**A Nanobody on the Helical Face of a Post-SET Domain-Containing Protein**

The surface that the binder covers is built from two stretches of the target, one helix near the start of its chain and another near the end, with a short loop after the second. It mixes greasy patches with charged and polar ones. The target is a post-SET domain-containing protein from Actinomycetota, and the binder is a nanobody of 113 residues. Every structure and every verdict on binding here is computed; none is measured.

Target sequence: MNREERIGMNEAVFRDVNERIQDVASAFDLTKEPLDLICECGDASCVERISLTRDEYERVRAESHLFAVASGHVAPDVEEVVETRSGYDVVRKFKGAPAEIAQKTDPRSGS

Starting binder sequence: EVQLVESGGGVVQPGGSLRLSCVASRITSPLYAMAWYRQTPGNQRDWLATILLSGKALYADSVKGRFTVSRDNAKNTVYLQMNSLRPEDTALYYCRDYVRNYWGQGTLVTVSS

Modelled complex:
Amino acid sequence: MNREERIGMNEAVFRDVNERIQDVASAFDLTKEPLDLICECGDASCVERISLTRDEYERVRAESHLFAVASGHVAPDVEEVVETRSGYDVVRKFKGAPAEIAQKTDPRSGS
Amino acid sequence: EVQLVESGGGVVQPGGSLRLSCVASRITSPLYAMAWYRQTPGNQRDWLATILLSGKALYADSVKGRFTVSRDNAKNTVYLQMNSLRPEDTALYYCRDYVRNYWGQGTLVTVSS
């Protein structure tokens, strides 16, 4: 498995974990508070937490190619920072293999 | 600690098919990502495919179109359907819990005429 595949797989797994955190919070009507999420960077050893409101999180999930990472955790060979916030950055995968992996693994994708 | 047991390996002729199973037990949290690897003597384990909890899957180029990974979450089981098998597919096949980094003991596939 090459570097792009490892990064893409790790980010997809971290996104799935955050989706479950959001689903649980929503089921218990706890989404008025910011969500305590994990960093979605491609480093499997990352232990950073990030805090997003539900609206902020839903904006990230609106596109398959967007991920939320702890500040400065961008992998500039596969993605670019498109928004900087306090405590996290929003990154977008470059077109090609990085974007294709993000799309193929998107749990919200119907097709 | 999760336990993984592979099964379904055996001897098959070139062009044949096999279906491998990986049963997971002792699960305390979701199996977010399950992967298949294979190993030939003297070599590192090669990644083949990963399936996520959602059912979405990624494949290595060497097996894309021939191998299909699937899962049955009710049975905590992951499958690898292998079609159009070649002698080069002869290997010990492992399943892996990608997140927890646990491996099964493997199941042997031999493709020989």
């Amino acid at each position: 498995m090459n570097r792009e595949e490892r990064i893409g797989m790790n980010e997809a797994v971290f996104r799935d974990v955050n989706e479950r955190i959001q689903d649980v919070a929503s089921a218990f009507d706890l989404t008025k508070e910011p969500l305590d999420l994990i960093c979605e960077c491609g480093d499997a050893s990352c232990v950073e937490r990030i805090s997003l409101t539900r609206d902020e999180y839903e904006r990230v999930r609106a596109e398959s190619h967007l991920f939320a990472v702890a500040s400065g955790h961008v992998a500039p060979d596969v993605e670019e920072v498109v928004e900087t916030r306090s405590g996290y950055d929003v990154v977008r995968k470059f077109k090609g293999a990085p974007a294709e992996i993000a799309q193929k693994t998107d749990p919200r994708s119907g097709s | 600690e999760v336990q993984l047991v592979e099964s379904g390996g055996g001897v098959v002729q070139p062009g044949g098919s096999l279906r491998l199973s990986c049963v997971a037990s002792r699960i305390t949290s979701p199996l977010y990502a399950m992967a298949w690897y294979r190993q030939t003597p003297g070599n590192q384990r090669d990644w083949l495919a990963t399936i996520l909890l959602s059912g979405k899957a990624l494949y290595a180029d060497s097996v894309k179109g021939r191998f299909t990974v699937s899962r049955d979450n009710a049975k905590n089981t992951v499958y690898l359907q292998m079609n159009s098998l070649r002698p080069e597919d002869t290997a010990l096949y492992y399943c892996r819990d990608y997140v927890r980094n646990y491996w099964g003991q493997g199941t042997l596939v031999t493709v020989s005429s």

Numbering runs straight along each chain, so the nanobody's numbers do not follow an antibody scheme. In the starting model, binder residues Pro30 and Tyr32 in CDR1 meet the target's first helix at Asp16, Val17 and Arg20. Trp47 in the framework, Thr50 in CDR2 and Tyr98 in CDR3 gather around target Met9, and Tyr98 also hydrogen-bonds to Asn10. CDR2 reaches the second helix and the loop beyond it: Leu58 covers Met9, Ile101, Lys104 and Thr105, Leu52 touches Thr105, and Lys56 touches Thr105 and bonds to the backbone of Ser109. Each mutant below is compared with the incumbent, the best design so far.

1. How would binding to the target shift if the binder took on Tyr32Arg + Leu52Ser? It would probably weaken, and by a wide margin. In the incumbent, Tyr32 of CDR1 lies against target Asp16, Val17 and Arg20, while Leu52 of CDR2 touches Thr105. With both edits the model finds no placement it trusts, so there are no new contacts to read. One likely reason is that an aromatic ring and a greasy side chain are both lost. The incumbent stays as it is.

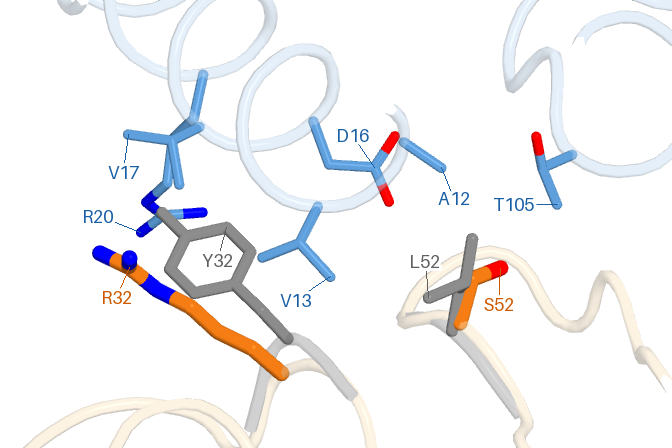
Close-up of Tyr32Arg + Leu52Ser, with the mutant laid onto the earlier pose: old side chains gray, new ones orange, and target residues, including Asp16, Arg20 and Thr105, blue. The close-ups each come from a single predicted structure, whose polar contacts are dashed; a bond that most other predictions lack is treated as absent in the text.

2. Which better describes the Leu52Gln + Leu53Lys mutant: a stronger binder than the incumbent, or a weaker one? A much weaker one, by prediction. Both edits sit in CDR2. Leu52 touches target Thr105, and its neighbor Leu53 only grazes Asp16. The mutant has no reliable modelled pose. Lys53 might have been expected to suit the acidic Asp16, but any such gain does not rescue the pair; the polar Gln52 in place of a greasy leucine may be part of the trouble. Neither edit is kept.

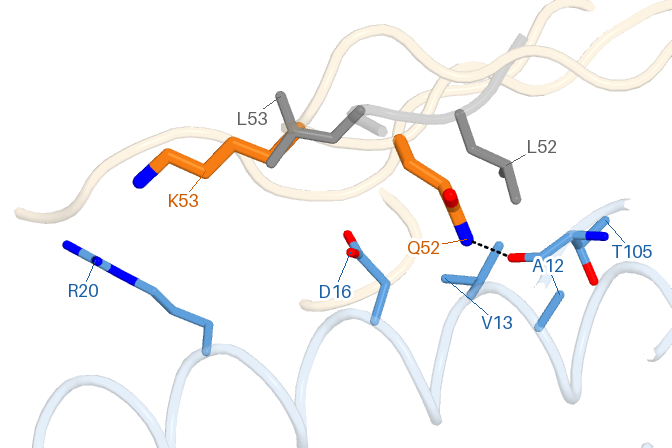
Close-up of Leu52Gln + Leu53Lys, with target residues Val13, Asp16, Arg20 and Thr105 among those drawn.

3. What is the impact of Lys56Leu + Leu58Lys on the binding strength of this binder? Predicted binding strength decreases. The edits swap two CDR2 side chains. Before, Lys56 touches target Thr105 and bonds to the backbone of Ser109, while Leu58 covers Met9, Ile101, Lys104 and Thr105. After, the modelled binder settles elsewhere: Leu56 meets Phe28 and Leu30, and Lys58 meets Phe28 and bonds to the backbone of Ala27. The original site probably disfavors a positive charge at position 58, where Lys104 is close by. The incumbent is unchanged.

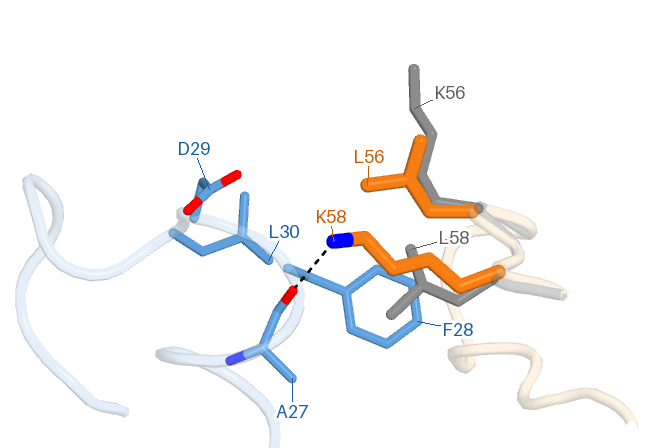
Close-up of Lys56Leu + Leu58Lys, with the old binder laid onto the new pose and target residues Ala27, Phe28, Asp29 and Leu30 drawn.

4. How would binding shift if the incumbent took on Pro30Val + Lys56Arg? It would probably not shift. In CDR1, Val30 still rests on target Arg20, as Pro30 does. In CDR2, Arg56 keeps its contact with Thr105 and the bond to the backbone of Ser109, and adds bonds to the backbone of Asp106 and the side chain of Ser109. Elsewhere, Tyr32 loses Asp16 while Ala33 and Leu52 gain Val13. The likeliest reason for the tie at position 56 is that arginine keeps lysine's positive charge. A tie is no improvement, so neither edit is carried forward.

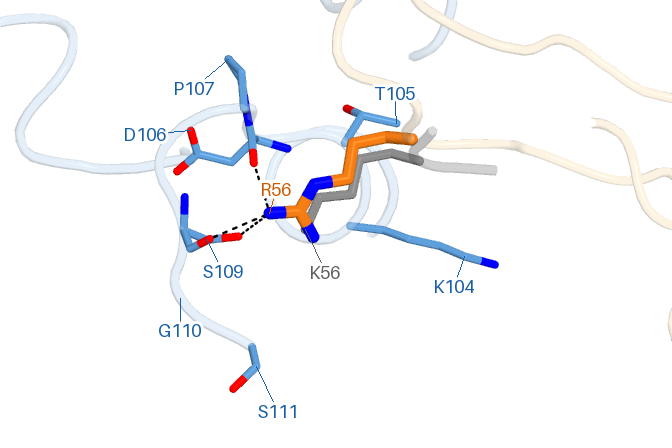
Close-up of Lys56Arg, with target residues Thr105, Asp106 and Ser109 among those drawn.

5. Is the Leu52Tyr + Leu58Asn mutant better described as a stronger binder than the incumbent, or a weaker one? A far weaker one, the model predicts. Leu52 touches target Thr105, and Leu58 covers Met9, Ile101, Lys104 and Thr105; both belong to CDR2. No dependable pose emerges for the mutant. Asn58 is smaller and more polar than leucine, which probably suits the greasy Met9 and Ile101 poorly, and Tyr52 brings extra bulk. The two effects cannot be separated here. The incumbent stands.

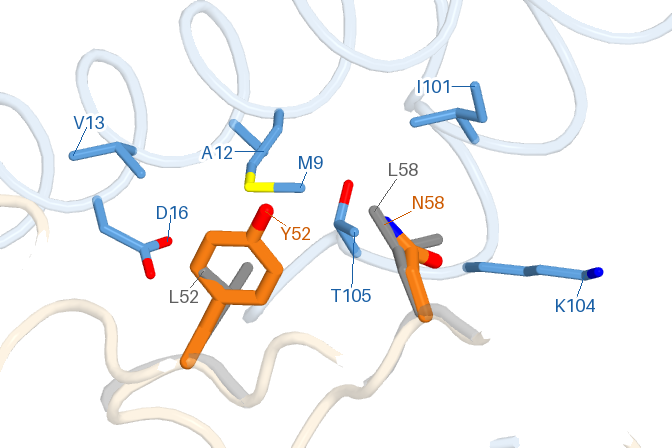
Close-up of Leu52Tyr + Leu58Asn, with the mutant laid onto the earlier pose and target residues Met9, Val13, Ile101 and Thr105 among those drawn.

6. Identify the impact of Tyr32Arg + Tyr98Thr on binding strength. It is predicted to decrease sharply. Here a pose is available to read. Arg32 in CDR1 keeps only target Val17 of the three residues Tyr32 meets, losing Asp16 and Arg20. In CDR3, Tyr98 touches Met9 and bonds to Asn10, whereas Thr98 holds nothing steadily. Pro30 also lets go of Arg20, although Leu53 gains a backbone hydrogen bond to Asp16. The loss of two aromatic side chains is a plausible cause. Neither edit is adopted.

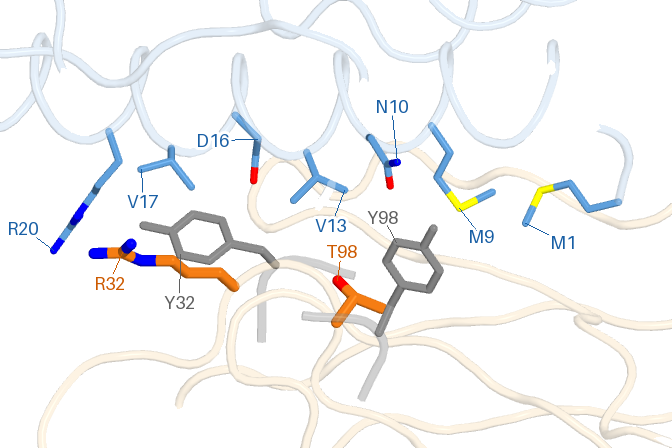
Close-up of Tyr32Arg + Tyr98Thr, with target residues Met9, Asn10, Asp16, Val17 and Arg20 among those drawn.

7. How would binding change if the binder took on Thr50Gly + Tyr98Phe? It would likely weaken a great deal. Thr50 in CDR2 and Tyr98 in CDR3 both touch target Met9, and Tyr98 bonds to Asn10 as well. The mutant yields no trustworthy pose. Glycine offers no side chain to Met9, and phenylalanine lacks the hydroxyl that tyrosine can use for hydrogen bonding, so either edit could contribute. The incumbent remains the starting design.

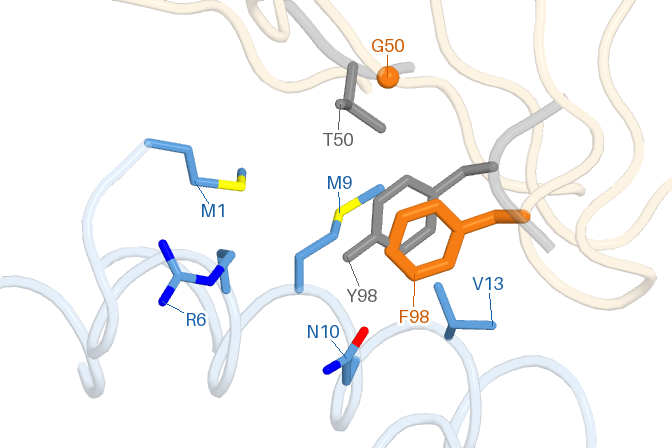
Close-up of Thr50Gly + Tyr98Phe, with target residues Met1, Met9, Asn10 and Val13 among those drawn.

8. Which fits the Tyr32Val + Lys56Tyr mutant: a stronger binder than the incumbent, or a weaker one? A much weaker one, on the computed evidence. Tyr32 of CDR1 lies against target Asp16, Val17 and Arg20; Lys56 of CDR2 touches Thr105 and bonds to the backbone of Ser109. Once both change, the model cannot place the binder with confidence. Val32 has no aromatic ring and Tyr56 has no positive charge, and either loss may matter. Both edits are dropped.

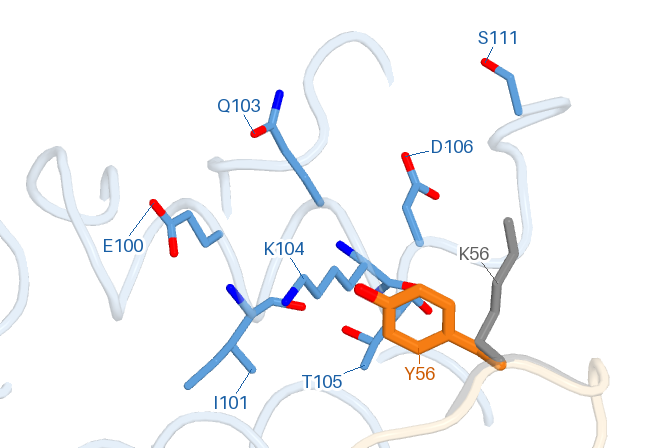
Close-up of Lys56Tyr, with the mutant laid onto the earlier pose and target residues Lys104, Thr105 and Asp106 among those drawn.

9. What do Ser29Phe + Leu53Ile do to the binding strength of this binder? Predicted binding strength increases. Phe29 in CDR1 has no steady contact with the target, and neither does Ser29. In CDR2, Leu53 only brushes target Asp16, while Ile53 rests against it and forms a backbone hydrogen bond to it. Ser54 gains a backbone bond to Asp16 too, and Ala33 and Leu52 now reach Val13. In exchange, Pro30 loses Arg20 and Tyr32 loses Asp16. The new bonds to Asp16 may help, but the edits arrive together and neither can claim the gain. Both are carried forward, and this mutant becomes the incumbent.

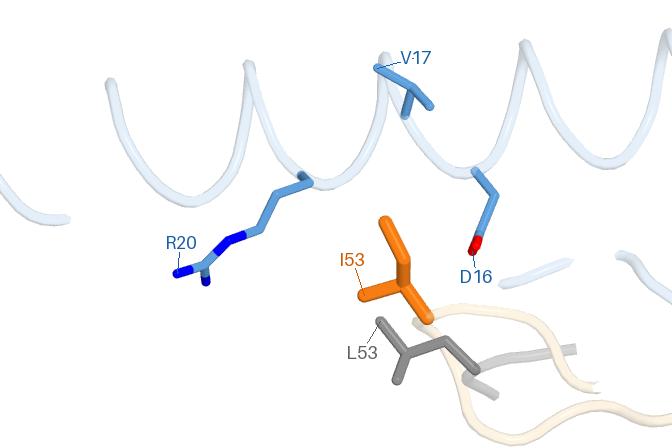
Close-up of Leu53Ile, with target residues Asp16, Val17 and Arg20 drawn.

10. How would binding shift if the new incumbent took on Ile53Ser + Val99Leu? It would probably strengthen. In CDR2, Ser53 keeps the backbone hydrogen bond to target Asp16, adds one from its side chain, and touches Arg20. In CDR3, Val99 makes only slight contact with Val13 and Val17, while Leu99 sits firmly on Val13 and Phe14. A small polar side chain beside charged residues and a larger greasy one beside greasy residues both make chemical sense, though the credit cannot be divided. Both edits are kept, so the incumbent now carries Phe29, Ser53 and Leu99.

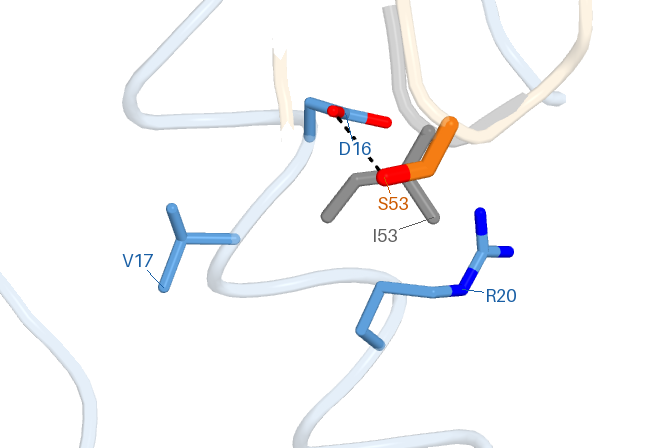
Close-up of Ile53Ser, with target residues Asp16, Val17 and Arg20 drawn.

11. Is the Lys56Gln + Leu58Phe mutant a stronger binder than the incumbent, or a weaker one? A far weaker one, by prediction. In the incumbent, Lys56 bonds to the backbone of target Asp106 and to both backbone and side chain of Ser109. Gln56 still touches Thr105 but bonds to the backbone of Lys104 instead. Phe58 meets Met1, Met9 and Ile101, giving up Lys104 and Thr105. The pose shifts, and Thr50 and Tyr98 lose Met9. The bulk of phenylalanine may be hard to fit at position 58, and Gln56 lacks lysine's charge. The incumbent is retained.

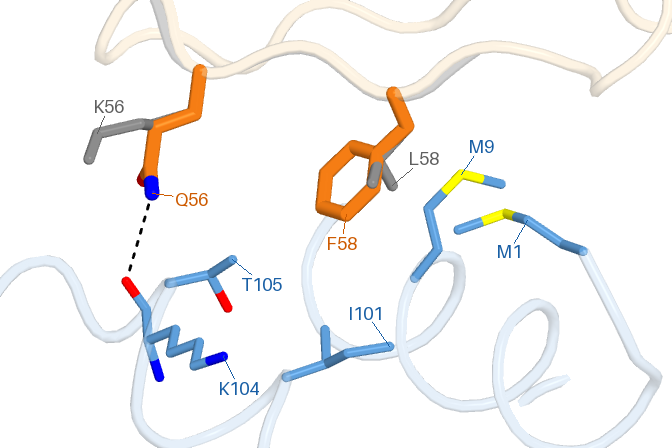
Close-up of Lys56Gln + Leu58Phe, with the old binder laid onto the new pose and target residues Met1, Met9, Ile101, Lys104 and Thr105 drawn.

12. Identify the impact of Leu58Phe + Tyr98Phe on binding strength. The model has it decreasing strongly. Phe58 in CDR2 again trades target Lys104 and Thr105 for Met1, and the pose again shifts. In CDR3, Tyr98 touches Met9 and Val13 and bonds to Asn10, whereas Phe98 keeps only Val13. Thr50 loses Met9, and Lys56 loses some of its bonds in the loop. The larger ring at position 58 probably disturbs the fit, with the missing tyrosine hydroxyl a possible second cost. Nothing is carried forward.

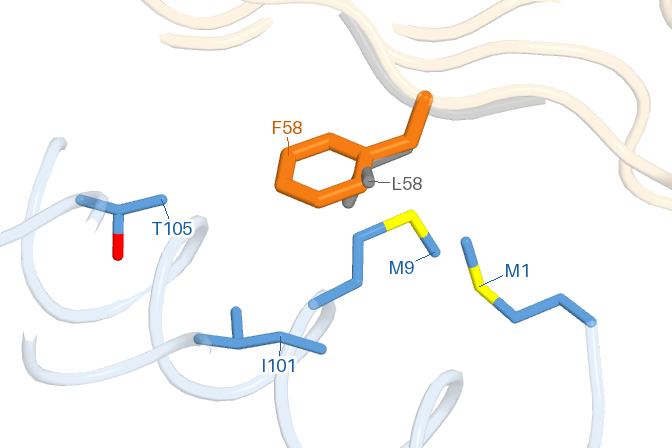
Close-up of Leu58Phe, with the old binder laid onto the new pose and target residues Met1, Met9, Ile101 and Thr105 drawn.

13. How would binding shift if the binder took on Leu31Pro + Arg100Asn? It would likely weaken. Position 31 lies in CDR1 and position 100 in CDR3, and neither holds the target steadily before or after the edits. The one change nearby is a gain, as Leu52 now reaches target Ala12. The contacts therefore do not explain the predicted loss, and the cause stays open. The incumbent keeps Leu31 and Arg100.

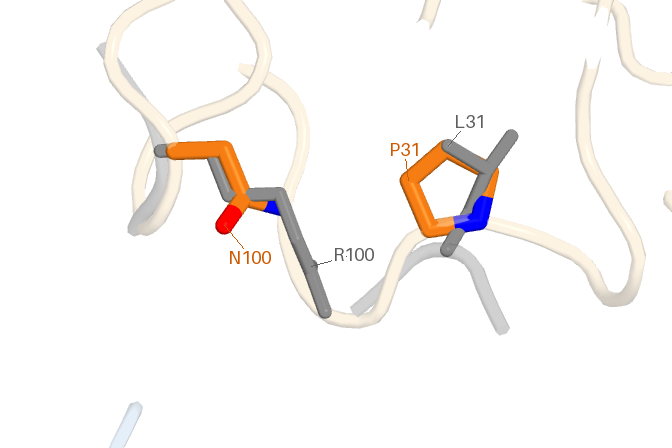
Close-up of Leu31Pro + Arg100Asn, where no target residue is close enough to be drawn.

14. Which describes the Leu52Asn + Ser53Thr mutant: a stronger binder than the incumbent, or a weaker one? A much weaker one, as modelled. These are neighbors in CDR2. Leu52 now covers target Val13, Asp16 and Thr105, and Ser53 bonds to Asp16 through both backbone and side chain while touching Arg20. The mutant gives no pose worth trusting. Threonine keeps a hydroxyl, so the polar Asn52 facing Val13 is perhaps the likelier problem, but the pair is not separated. The incumbent holds.

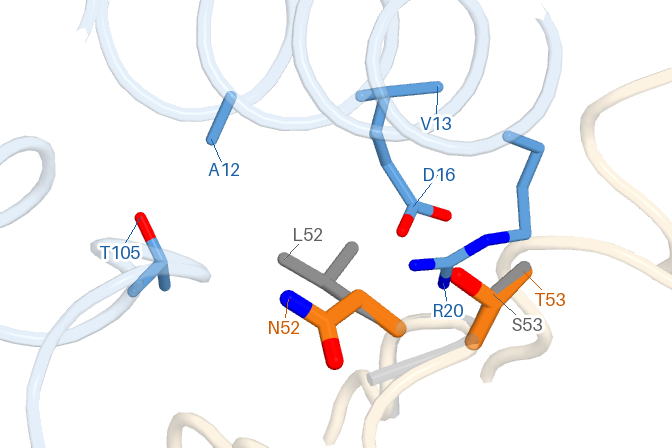
Close-up of Leu52Asn + Ser53Thr, with the mutant laid onto the earlier pose and target residues Val13, Asp16, Arg20 and Thr105 among those drawn.

15. What is the effect of Ser54Gly + Tyr98Phe on binding strength? It is expected to decrease. Position 54 in CDR2 makes only a marginal contact with target Asp16, with serine or with glycine. In CDR3, Phe98 still covers Met9 and Val13 but no longer bonds to Asn10. That lost hydrogen bond is the clearest difference and a reasonable suspect, though a part played by Gly54 cannot be excluded. Neither edit is taken up.

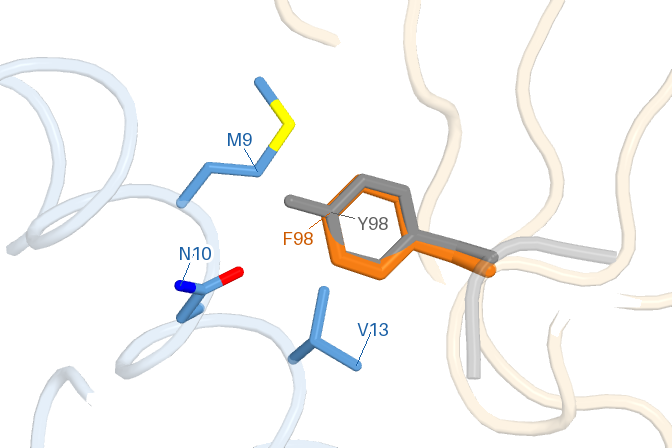
Close-up of Tyr98Phe, with target residues Met9, Asn10 and Val13 drawn.

16. How would binding shift if the incumbent took on Tyr32Met + Ser53Ala? It would probably weaken substantially. In CDR1, Tyr32 lies on target Val17 and Arg20, but Met32 finds no lasting contact. In CDR2, Ala53 keeps the backbone bond to Asp16 yet loses the side-chain bond and the touch on Arg20. Methionine is greasy but not aromatic, and alanine has no hydroxyl, so both positions plausibly lose something useful. The incumbent is unchanged.

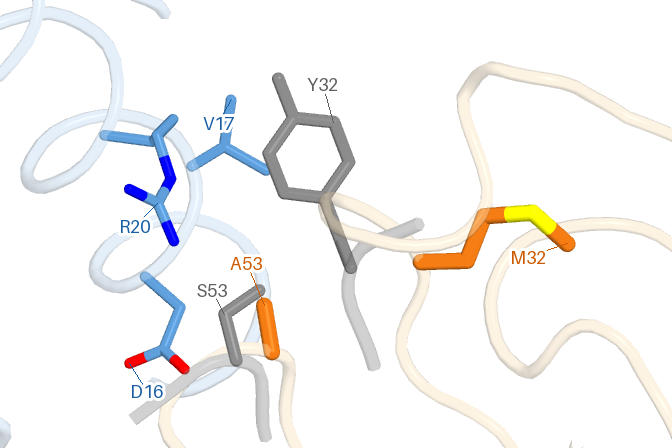
Close-up of Tyr32Met + Ser53Ala, with target residues Asp16, Val17 and Arg20 drawn.

17. Is the Ser53Leu + Tyr98Gly mutant a stronger binder than the incumbent, or a weaker one? A far weaker one, the prediction says. Leu53, the residue the starting design has here, merely grazes target Asp16, without serine's bonds. Gly98 in CDR3 has no side chain to offer Met9, Val13 or Asn10. The damage spreads: Ala33 and Leu52 lose Val13, and Trp47 loses Met9. Removing a whole aromatic side chain is a likely contributor. The incumbent keeps Ser53 and Tyr98.

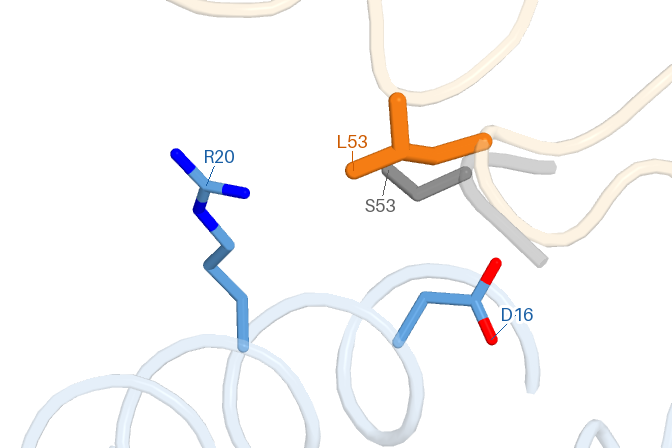
Close-up of Ser53Leu, with target residues Asp16 and Arg20 drawn.

The overall best is therefore the mutant from paragraph 10, which differs from the starting design by Ser29Phe, Leu53Ser and Val99Leu. It is predicted to bind far more strongly than the start, with a confidently modelled interface.

Final binder sequence: EVQLVESGGGVVQPGGSLRLSCVASRITFPLYAMAWYRQTPGNQRDWLATILSSGKALYADSVKGRFTVSRDNAKNTVYLQMNSLRPEDTALYYCRDYLRNYWGQGTLVTVSS

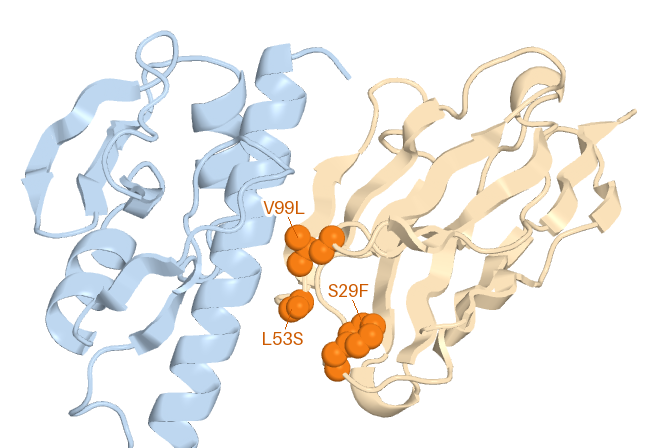
The whole final complex, target pale blue and binder pale orange, with the side chains that differ from the start (Phe29, Ser53 and Leu99) as orange spheres.

What does this target want from a binder? The predictions favor an aromatic residue at position 32, where tyrosine meets Val17 and Arg20; arginine, valine and methionine all fare much worse, each alongside another edit. They favor tyrosine at 98, which covers Met9 and Val13 and bonds to Asn10. Phenylalanine, threonine and glycine there all accompany losses.

In CDR2, leucine is favored at both 52 and 58, against the greasy parts of the two helices. Polar replacements accompany losses at both positions, and so do larger rings: tyrosine at 52 and phenylalanine at 58. Position 56 seems to want a positive charge near the loop at Asp106 and Ser109. Arginine holds level with lysine, while leucine, tyrosine and glutamine all come with weaker predictions.

Position 53 favors a small polar side chain beside Asp16 and Arg20. Serine appears in the best design, and threonine, alanine and leucine do worse in their pairs. Leucine at 99 suits Val13 and Phe14, though its gain arrives together with Ser53. Phe29 comes with a gain but no steady contact, so its role is uncertain. Thr50 is best left alone, since its only trial, shared with an edit at 98, goes badly. So is the pair Leu31 and Arg100, even though the contacts do not say why.